An antibody Fv against a bacterial HPt domain

The surface covered by this antibody Fv was a patchwork of helices and loops, with exposed hydrophobic side chains lying among acidic ones. It belongs to an HPt domain-containing protein from Gammaproteobacteria. All structures and binding effects described here were computed with a model, and none was measured.

Target sequence: MSEYSYGWEKLHVSIHALAGPGTQSERLVNAVVFNLIHIDSGVDLPPSIRDEFEEFISYISSGEPKGEEGTVEAKVNTFSDFDLKLAVERIISFYDQVCRYMEPS

Starting design: VH: QVQLVQSGGGLVKPGGSLRLSCAASGFTISNYPMSWIRQAPGKGLEWVSDIIDDNGHTEYADFVKGRLTISRDNVKNSMYLHMNSLRVEDTAVYYCARHDLYFNVWGQGTLVTVSA VL: EIVMTQSPGTLSLSPGETATLSCRASQMVSSYRVAWYQQRRGQAPRLLIYGASSRATDTPDRFRGSGSGTDFILTISRLEPEDFAVYYCQYSGGRPSTFGQGTKLEIK

Predicted structure:
């Protein structure tokens, strides 16, 4: 099932970013910006999660920069602690779901 | 103020080598994905390479694979494009750019001319 | 895989007129991944429109992006002399991300 291996890898590395150093906001921005935005959901993800993944990326990249920051940072800068927790949980859920398509070897 | 200042470039013979430099100011280069994008004279924009994770994971367009190498020096806050085995078709202006989903900060461009 | 095809290749207009630039994706794409860039002669490109329809910082409101699915439009009202440039659309979802071939907006 190498079909979804790129999507799995980007989600996997994004989990490591979430567990890394820095504030939760910084980790969330890094997880998205360095990893998740590079996923082409129609190619890299199972059909069952594509719509939710596209909605998530559309949502988290919808910020309105006031300066030179990117749109993801602009959005995450508006997040409450609850918003941060929810976003992290959605990323974990995507990773968990993609893992179910990966064969043990 | 956020900016990317490029240097390097110039005239080189086919088969030759060059290193292009891209220095960031106003932001920490390792906090953003960075790209090289080129434009042959009179032509459109063509993506060349990315450095796309905080550990320096890199990707390359097929037409440059094995000949060009992107790298990052976090101490100097700079990105480089190491160019080897250059061909006449590599003649272009090379831009560095910072992005998330979009290329929102661009360097001024550096001309590379590959000619006998 | 995804090709962005721009039309027309060249558009000749006068200041004060309205320009309509088209970008067609080879298959359906998410609008949040579509952007437009402006490149004036001798300059680097700059981000103009992101998410198909949102203006980047410092983009005048005479620039309007629209469209979804496969068809995306950049409309430039009340053309100013500095607007005569080359415009590129971009899809950021493929590997690599892809630019259209450009539309040159030139003064009539």
């Amino acid at each position: 099932m190498s079909e979804y291996s790129y999507g799995w890898e980007k989600l996997h590395v994004s989990i490591h970013a979430l567990a890394g150093p820095g504030t939760q906001s910084e980790r969330l921005v890094n997880a998205v910006v360095f990893n998740l935005i590079h996923i082409d959901s129609g190619v890299d993800l199972p059909p069952s999660i594509r719509d939710e993944f596209e909605e998530f990326i559309s949502y988290i990249s919808s910020g309105e920069p006031k300066g030179e920051e990117g749109t993801v940072e602009a959005k995450v800068n508006t997040f409450s602690d609850f918003d941060l927790k929810l976003a992290v949980e959605r990323i974990i859920s995507f990773y968990d779901q993609v893992c179910r398509y990966m064969e043990p070897s | 103020q956020v900016q990317l200042v490029q240097s390097g470039g110039g005239l080189v013979k086919p088969g030759g080598s060059l290193r292009l430099s891209c220095a960031a100011s106003g932001f920490t280069i390792s906090n953003y994905p960075m790209s090289w994008i080129r434009q042959a004279p009179g032509k459109g924009l063509e993506w060349v390479s990315d450095i796309i994770d905080d550990n320096g994971h890199t990707e390359y367009a097929d037409f440059v694979k094995g000949r060009l190498t992107i790298s990052r020096d976090n101490v100097k806050n700079s990105m480089y494009l190491h160019m080897n085995s250059l061909r006449v078709e590599d003649t272009a202006v090379y831009y560095c750019a910072r992005h998330d989903l979009y290329f929102n900060v661009w360097g001024q461009g550096t001309l590379v001319t590959v000619s006998a | 895989e995804i090709v962005m095809t721009q039309s027309p290749g060249t558009l000749s207009l006068s200041p004060g007129e309205t320009a309509t630039l088209s970008c067609r994706a080879s298959q359906m794409v998410s609008s949040y991944r579509v952007a437009w860039y402006q490149q004036r002669r001798g300059q680097a490109p700059r981000l103009l429109i992101y998410g198909a329809s949102s203006r980047a910082t410092d983009t005048p409101d005479r620039f309007r992006g629209s469209g979804s699915g496969t068809d995306f439009i950049l409309t430039i009202s009340r053309l100013e002399p500095e607007d005569f440039a080359v415009y590129y659309c971009q899809y950021s979802g493929g590997r690599p991300s892809t630019f259209g071939q450009g539309t040159k907006l030139e003064i009539k």

Numbering is sequential along each chain; H: and L: mark the binder's heavy and light chains, and target residues have no prefix. At the start, the heavy chain covered Val33, Phe34, Ile37, His38 and the loop around Glu68, while the light chain met the Glu54 helix and reached across to Tyr6 and Asp44.

The first candidate put isoleucine in place of H:Tyr102, a CDR-H3 residue resting against Thr71. Predicted engagement of the target fell relative to the starting design. Isoleucine only grazed Thr71, and new hydrogen bonds to the Glu69 and Pro65 backbone did not compensate. The branched side chain probably fitted less well than a ring.

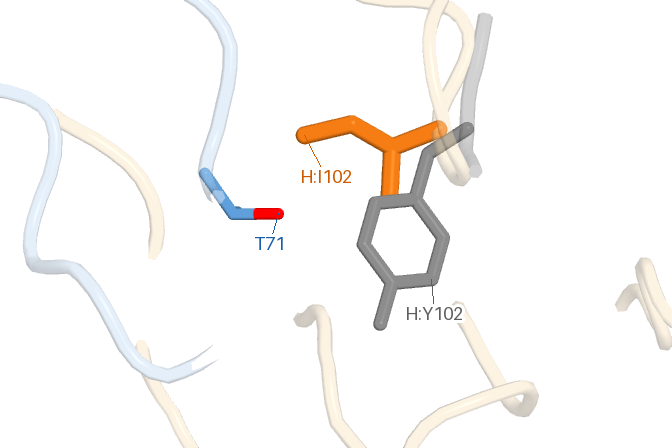
Isoleucine in place of H:Tyr102 near Thr71, with the old side chain gray, the new one orange and target residues blue. In every panel, a dashed line is a polar contact in that particular model; the text goes by what most predictions agree on, which may be fewer bonds.

Next came tyrosine in place of L:Ser30, which hydrogen-bonded to Glu54 from CDR-L1, and leucine in place of L:Ser54, which had no stable contact from CDR-L2. Predicted binding improved, and this became the working design. The ring lay against Glu54, and L:Arg33 gained a salt bridge to that glutamate while losing its bond to the Ile39 backbone. The leucine stayed clear, so tyrosine seemed the likelier contributor, though neither was tested alone.

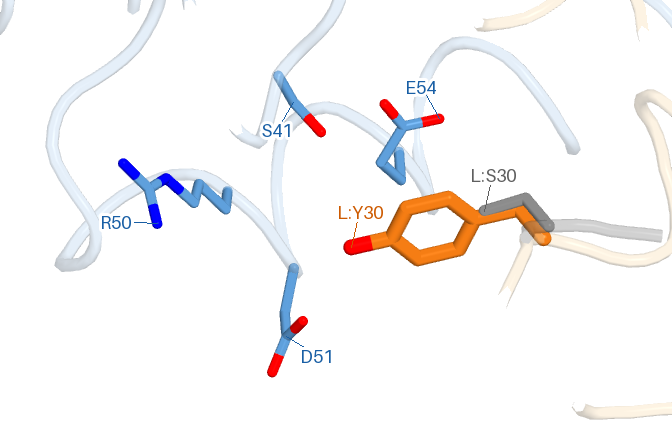
Tyrosine in place of L:Ser30, with Arg50, Asp51 and Glu54.

Another candidate combined lysine in place of L:Tyr32, phenylalanine in place of L:Arg33 and tryptophan in place of L:Thr57. The tyrosine had bonded to Glu54 and leaned on Ile57 and Ser58, the arginine had held Glu54 and the Ile37 backbone, and the threonine had brushed Pro65 and Gly67. In the prediction, this set fell far behind the working design. The model could not place it reliably, perhaps because the polar grip on Glu54 had been removed.

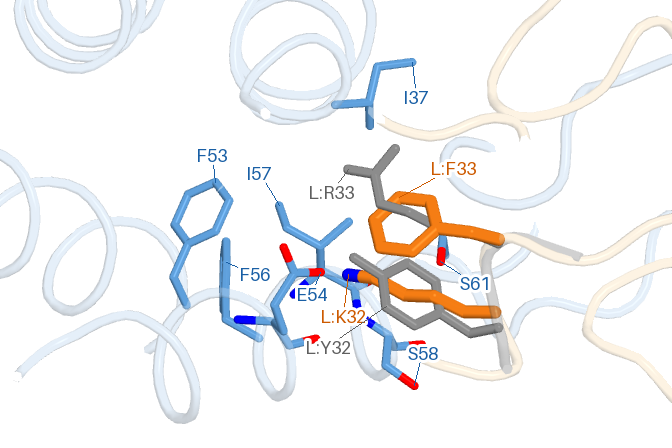
Lysine in place of L:Tyr32 and phenylalanine in place of L:Arg33, overlaid on the earlier pose near Ile37, Glu54 and Ser58.

Serine was then tried in place of both H:His99, which skimmed His38, and L:Tyr30, which covered Glu54. This variant was expected to bind much less tightly. H:Ser99 made no lasting contact. L:Ser30 bonded to Glu54 again, but the L:Arg33 salt bridge disappeared, as did a bond from H:Glu59 to Tyr6, suggesting that the ring had helped organize the site.

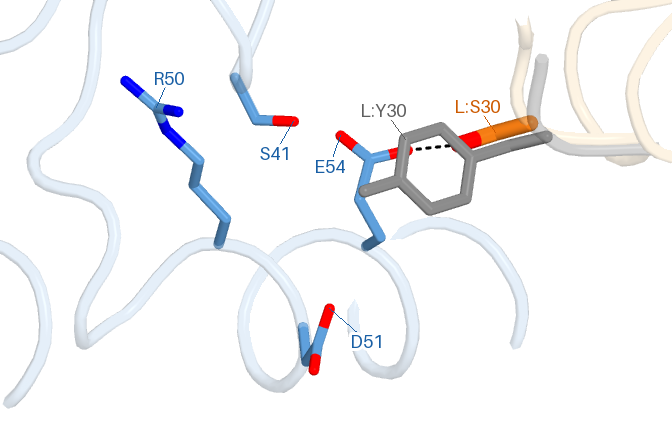
Serine in place of L:Tyr30, beside Asp51 and Glu54.

Lysine in place of L:Tyr32, on the Glu54 helix, was next paired with tyrosine in place of L:Arg95, the CDR-L3 residue that lay against Tyr6 and formed a salt bridge with Asp44. The changes were predicted to hurt binding badly. Lysine touched Ser58 without pairing with Glu54, and the new tyrosine bonded to His38. Contacts gained at Asp51 and Val72 apparently could not replace those surrendered.

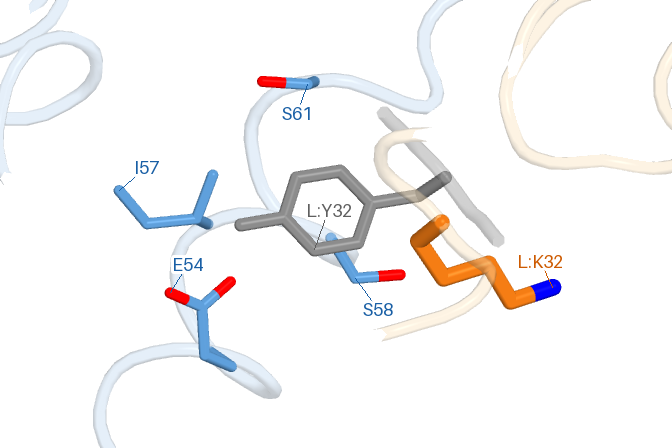
Lysine in place of L:Tyr32, with Glu54, Ile57 and Ser58.

The following candidate had phenylalanine in place of L:Tyr30 and lysine in place of L:Tyr32, both of which contacted Glu54. In their presence, modelled binding appeared greatly diminished. Phenylalanine preserved the packing, whereas lysine again reached only Ser58. That pointed toward the lysine, although the missing hydroxyl at L:30 may also have mattered.

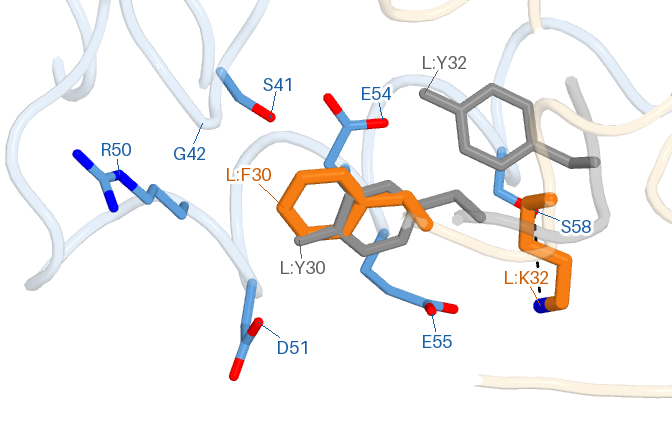
Phenylalanine in place of L:Tyr30 and lysine in place of L:Tyr32, near Asp51, Glu54 and Ser58.

Threonine in place of H:Ser30, at the fringe of Phe34, came with arginine in place of L:Tyr30, over Glu54. The computed effect was reduced engagement. Threonine remained peripheral, while arginine kept contact with Glu54 and added a salt bridge to Asp51. The contacts did not explain the loss, though a flexible chain may cost more to immobilize than a ring.

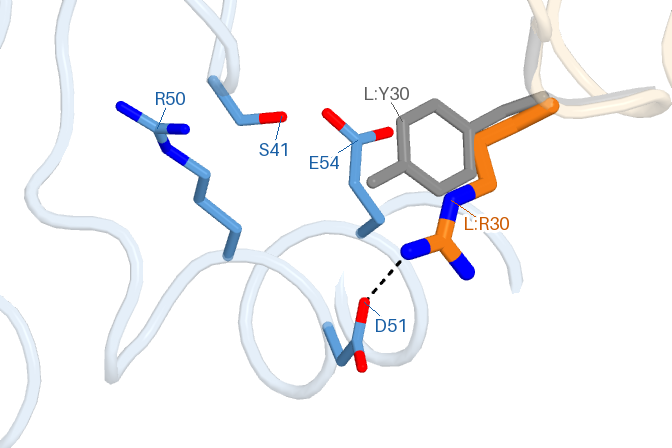
Arginine in place of L:Tyr30, with Arg50, Asp51 and Glu54.

With glycine in place of L:Tyr30 and serine in place of L:Arg95, the next candidate changed the residues facing Glu54 and the Tyr6 and Asp44 patch. Predicted binding worsened sharply. No trustworthy arrangement of the complex emerged, plausibly because such small residues could reach neither site.

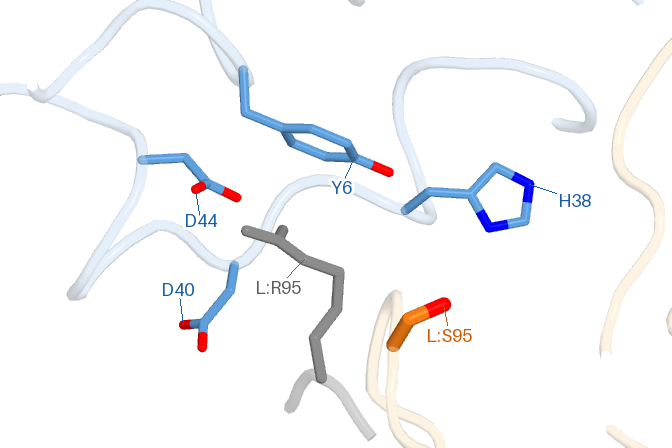
Serine in place of L:Arg95, superimposed on the earlier pose near Tyr6 and Asp44.

A broader set put phenylalanine in place of H:Tyr32, serine in place of L:Tyr30, threonine in place of L:Ser31 and alanine in place of L:Gly93. Beforehand, H:Tyr32 had skirted Phe34 and Glu73, L:Tyr30 had covered Glu54, L:Ser31 had stood clear, and L:Gly93 had grazed Ile39 and Asp40. The model placed this set well below the working design. Serine bonded to Glu54 and the other new residues touched little or nothing. L:Tyr91 gained a bond to Asp40, but the L:Arg33 salt bridge again vanished along with the ring, a possible common cause.

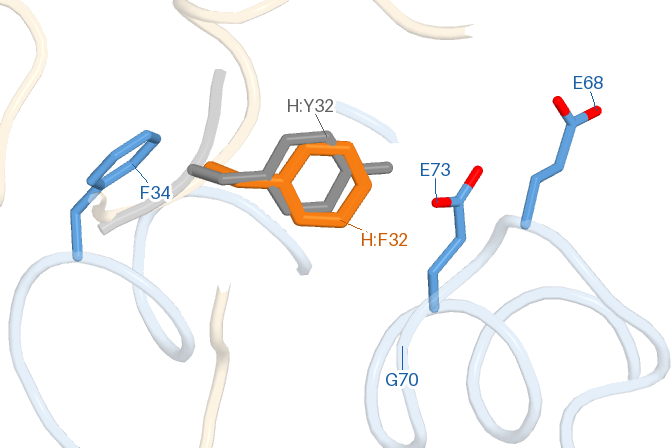
Phenylalanine in place of H:Tyr32, among Phe34, Glu68, Gly70 and Glu73.

Phenylalanine in place of H:Tyr32 and serine in place of H:His99 then returned, with glutamine in place of H:Asn104 and asparagine in place of L:Tyr32. The heavy-chain residues had only brushed the target, around Phe34, His38 and Glu68 respectively, while L:Tyr32 had engaged Glu54, Ile57 and Ser58. The variant was expected to bind more tightly and became the working design. Asparagine bonded to both the side chain and backbone of Glu54 and touched Ser58. L:Tyr30 now reached Arg50 and bonded to Asp51, and H:Leu101 met Ile57, although H:Asp100 lost contacts. The compact amide may have let the helix settle closer, but the credit belonged to the whole set.

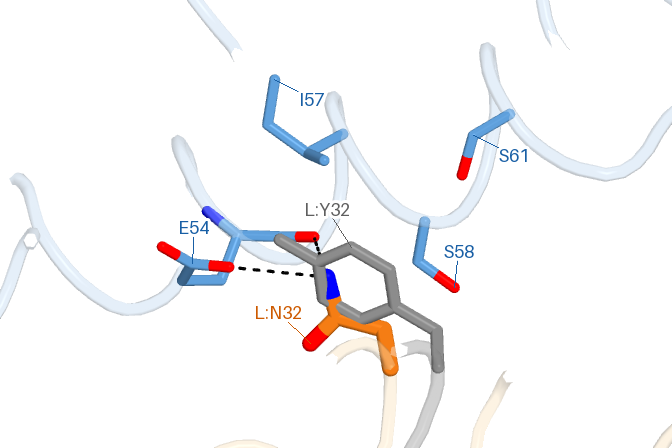
Asparagine in place of L:Tyr32, with Glu54, Ile57 and Ser58.

Leucine was then tested alone in place of L:Gly93, which lay just within reach of Ile39 and Asp40. The change was predicted to hurt binding. Leucine pressed against His38, Ile39 and Asp40, and H:Tyr102 settled against Thr71. More contact was no advantage, perhaps because leucine shielded a carboxylate from water or the loop needed glycine's flexibility.

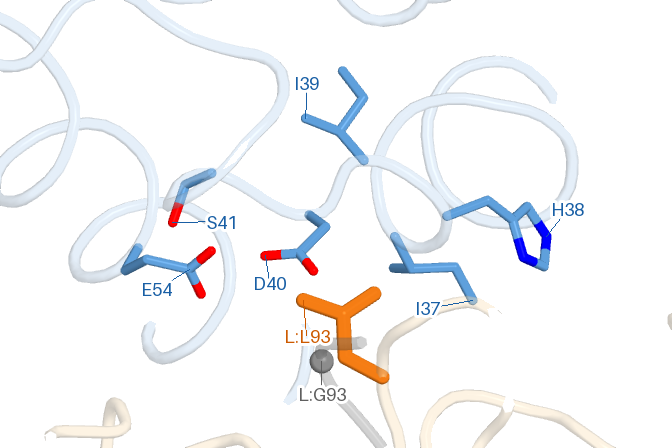
Leucine in place of L:Gly93, beside His38, Ile39 and Asp40.

Lysine next went in place of both H:Gly26, at the edge of Glu68, and L:Asn32, which bonded to Glu54. With these present, computed binding appeared diminished. H:Lys26 hardly touched Glu68, and L:Lys32 kept only Ser58, while H:Arg98 added a bond to the Glu69 backbone. Neither lysine formed a salt bridge, so losing the amide's hydrogen bonds was the likely cost.

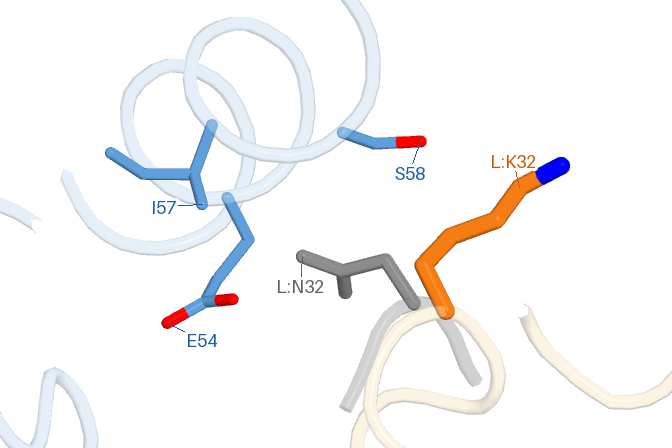
Lysine in place of L:Asn32, near Glu54 and Ser58.

Arginine in place of H:Pro33, which sat in CDR-H1 against Val33, Phe34 and His38, was combined with glutamine in place of L:Tyr30, which spanned Arg50, Asp51 and Glu54. Predicted engagement dropped steeply. Arginine kept only His38, now with a hydrogen bond, glutamine kept only Glu54, and H:Leu101 left Ile57. A charged chain probably suited the hydrophobic patch poorly, and glutamine lacked the ring's breadth.

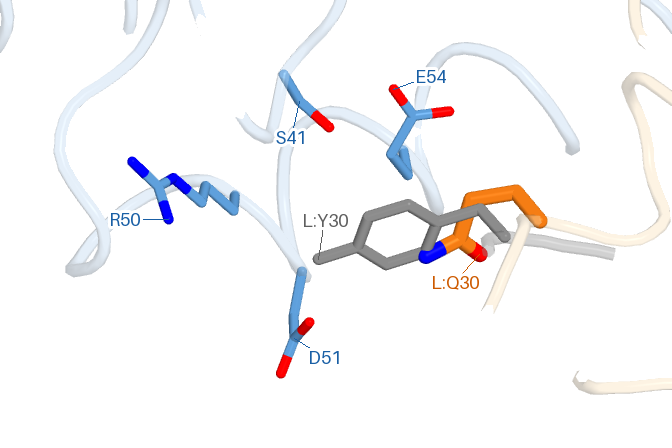
Glutamine in place of L:Tyr30, with Arg50, Asp51 and Glu54.

The next candidate carried aspartate in place of L:Tyr30, arginine in place of L:Asn32 and valine in place of L:Gly93. The first two had bonded to Asp51 and Glu54 respectively, and the glycine had bordered Ile39 and Asp40. Modelled binding worsened. Arginine formed a salt bridge with Asp51 and valine met His38 and Asp40, but aspartate sat close to the like charges of Asp51 and Glu54. Repulsion and the lost hydrogen bonds probably outweighed the gains.

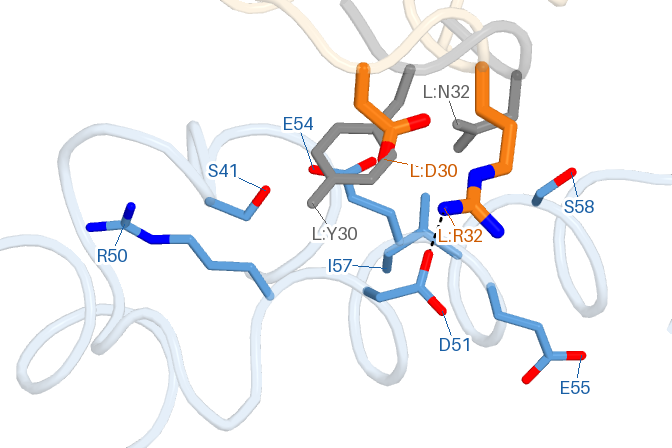
Aspartate in place of L:Tyr30 and arginine in place of L:Asn32, near Asp51, Glu54 and Glu55.

Then came asparagine in place of H:His57, which grazed Lys10 from CDR-H2, with phenylalanine in place of H:Tyr102 and threonine in place of L:Ser53, both then without a persistent contact. By prediction, this set outperformed the working design and replaced it. Asparagine still only grazed Lys10 and the others stayed clear, so the contacts offered no explanation.

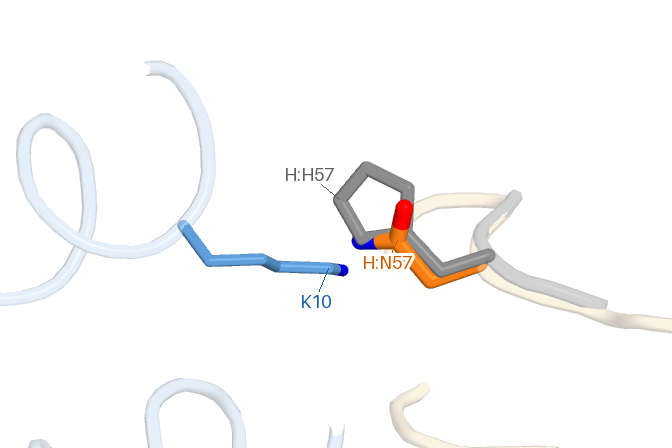
Asparagine in place of H:His57, near Lys10.

Serine was tried in place of L:Pro96, a CDR-L3 residue that made no regular contact. The variant was expected to bind more tightly and was carried forward. Serine itself stayed off the target, but L:Leu54 now rested on Ser62 and L:Thr57 bonded to the Pro65 backbone. Relaxing the loop may have slightly reseated the light chain.

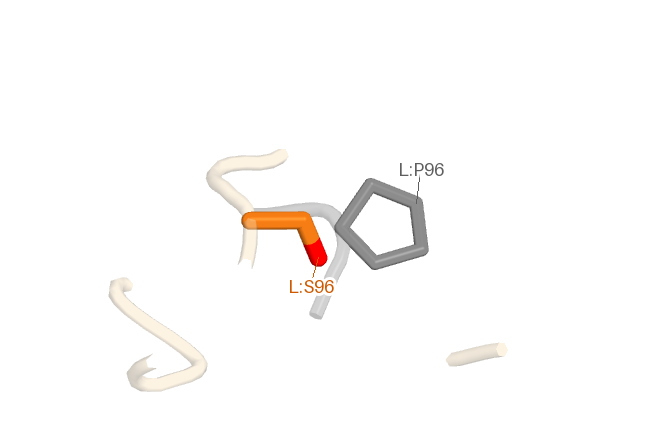
Serine in place of L:Pro96, with no target residue close enough to draw.

Leucine in place of L:Tyr30, which spanned Arg50, Asp51 and Glu54, came with serine in place of L:Gly93, beside Ile39 and Asp40. The pair was predicted to hurt binding. Leucine retained only Glu54, L:Asn32 lost its backbone bond there, and serine remained marginal. Hydrophobic bulk seemed a poor substitute for a ring with a hydroxyl, though serine may have shared the blame.

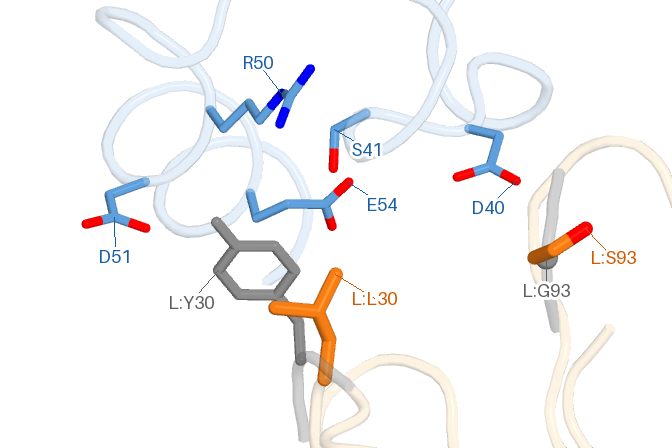
Leucine in place of L:Tyr30 and serine in place of L:Gly93, with Asp40, Asp51 and Glu54.

Asparagine was put in place of L:Gly94, which skimmed Ile37, His38 and Ile39. In its presence, predicted binding appeared diminished. Asparagine lay against Asp40, but L:Tyr50 lost Gly63 and Thr71, and L:Leu54 left Ser62. The added side chain may have tilted the light chain away from that loop.

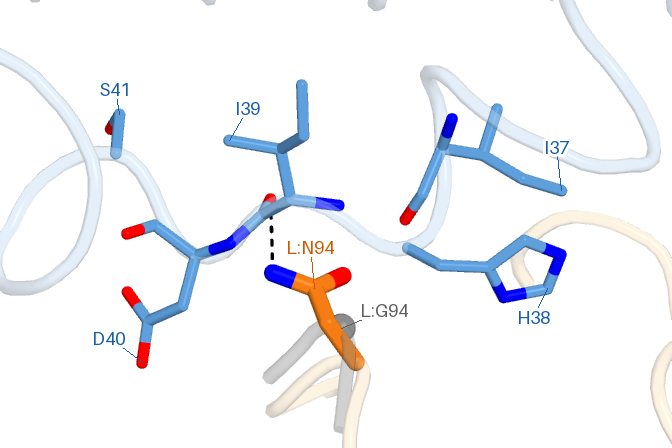
Asparagine in place of L:Gly94, near His38, Ile39 and Asp40.

The best design was therefore the one that introduced L:Ser96. It also carried H:Phe32, H:Asn57, H:Ser99, H:Phe102, H:Gln104, L:Tyr30, L:Asn32, L:Thr53 and L:Leu54. Its interface was modelled with confidence, and its predicted binding was far better than the starting design's.

Final design: VH: QVQLVQSGGGLVKPGGSLRLSCAASGFTISNFPMSWIRQAPGKGLEWVSDIIDDNGNTEYADFVKGRLTISRDNVKNSMYLHMNSLRVEDTAVYYCARSDLFFQVWGQGTLVTVSA VL: EIVMTQSPGTLSLSPGETATLSCRASQMVYSNRVAWYQQRRGQAPRLLIYGATLRATDTPDRFRGSGSGTDFILTISRLEPEDFAVYYCQYSGGRSSTFGQGTKLEIK

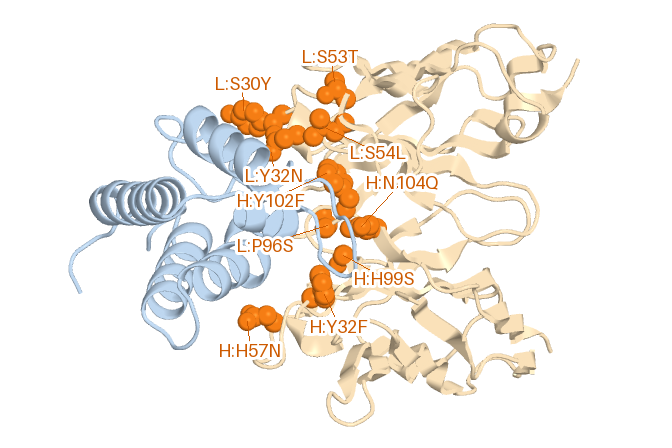
The final complex, with the target pale blue, the binder pale orange and side chains that differ from the start as orange spheres.

On the acidic helix, the predictions favored tyrosine at L:30, spreading across Arg50 and Glu54 and bonding to Asp51, a small neutral amide at L:32, and arginine at L:33 pairing with Glu54. They also favored retaining L:Arg95 against Tyr6 and Asp44, and compact nonpolar H:Pro33 on Val33, Phe34 and His38. These preferences came from combined changes. The untested H:Ile52 and H:Leu101 completed the hydrophobic cover, while H:Arg98, H:Asp100 and L:Tyr50 hydrogen-bonded to the loop running from Ser62 to Thr71.

The predictions argued against lysine or arginine at L:32 despite the nearby acids, against negative charge beside Asp51 and Glu54, and against isoleucine at H:102, where the favored designs kept a ring. They preferred glycine at L:93 and L:94, where added side chains made more contact yet lowered computed binding, and serine over proline just beyond, at L:96.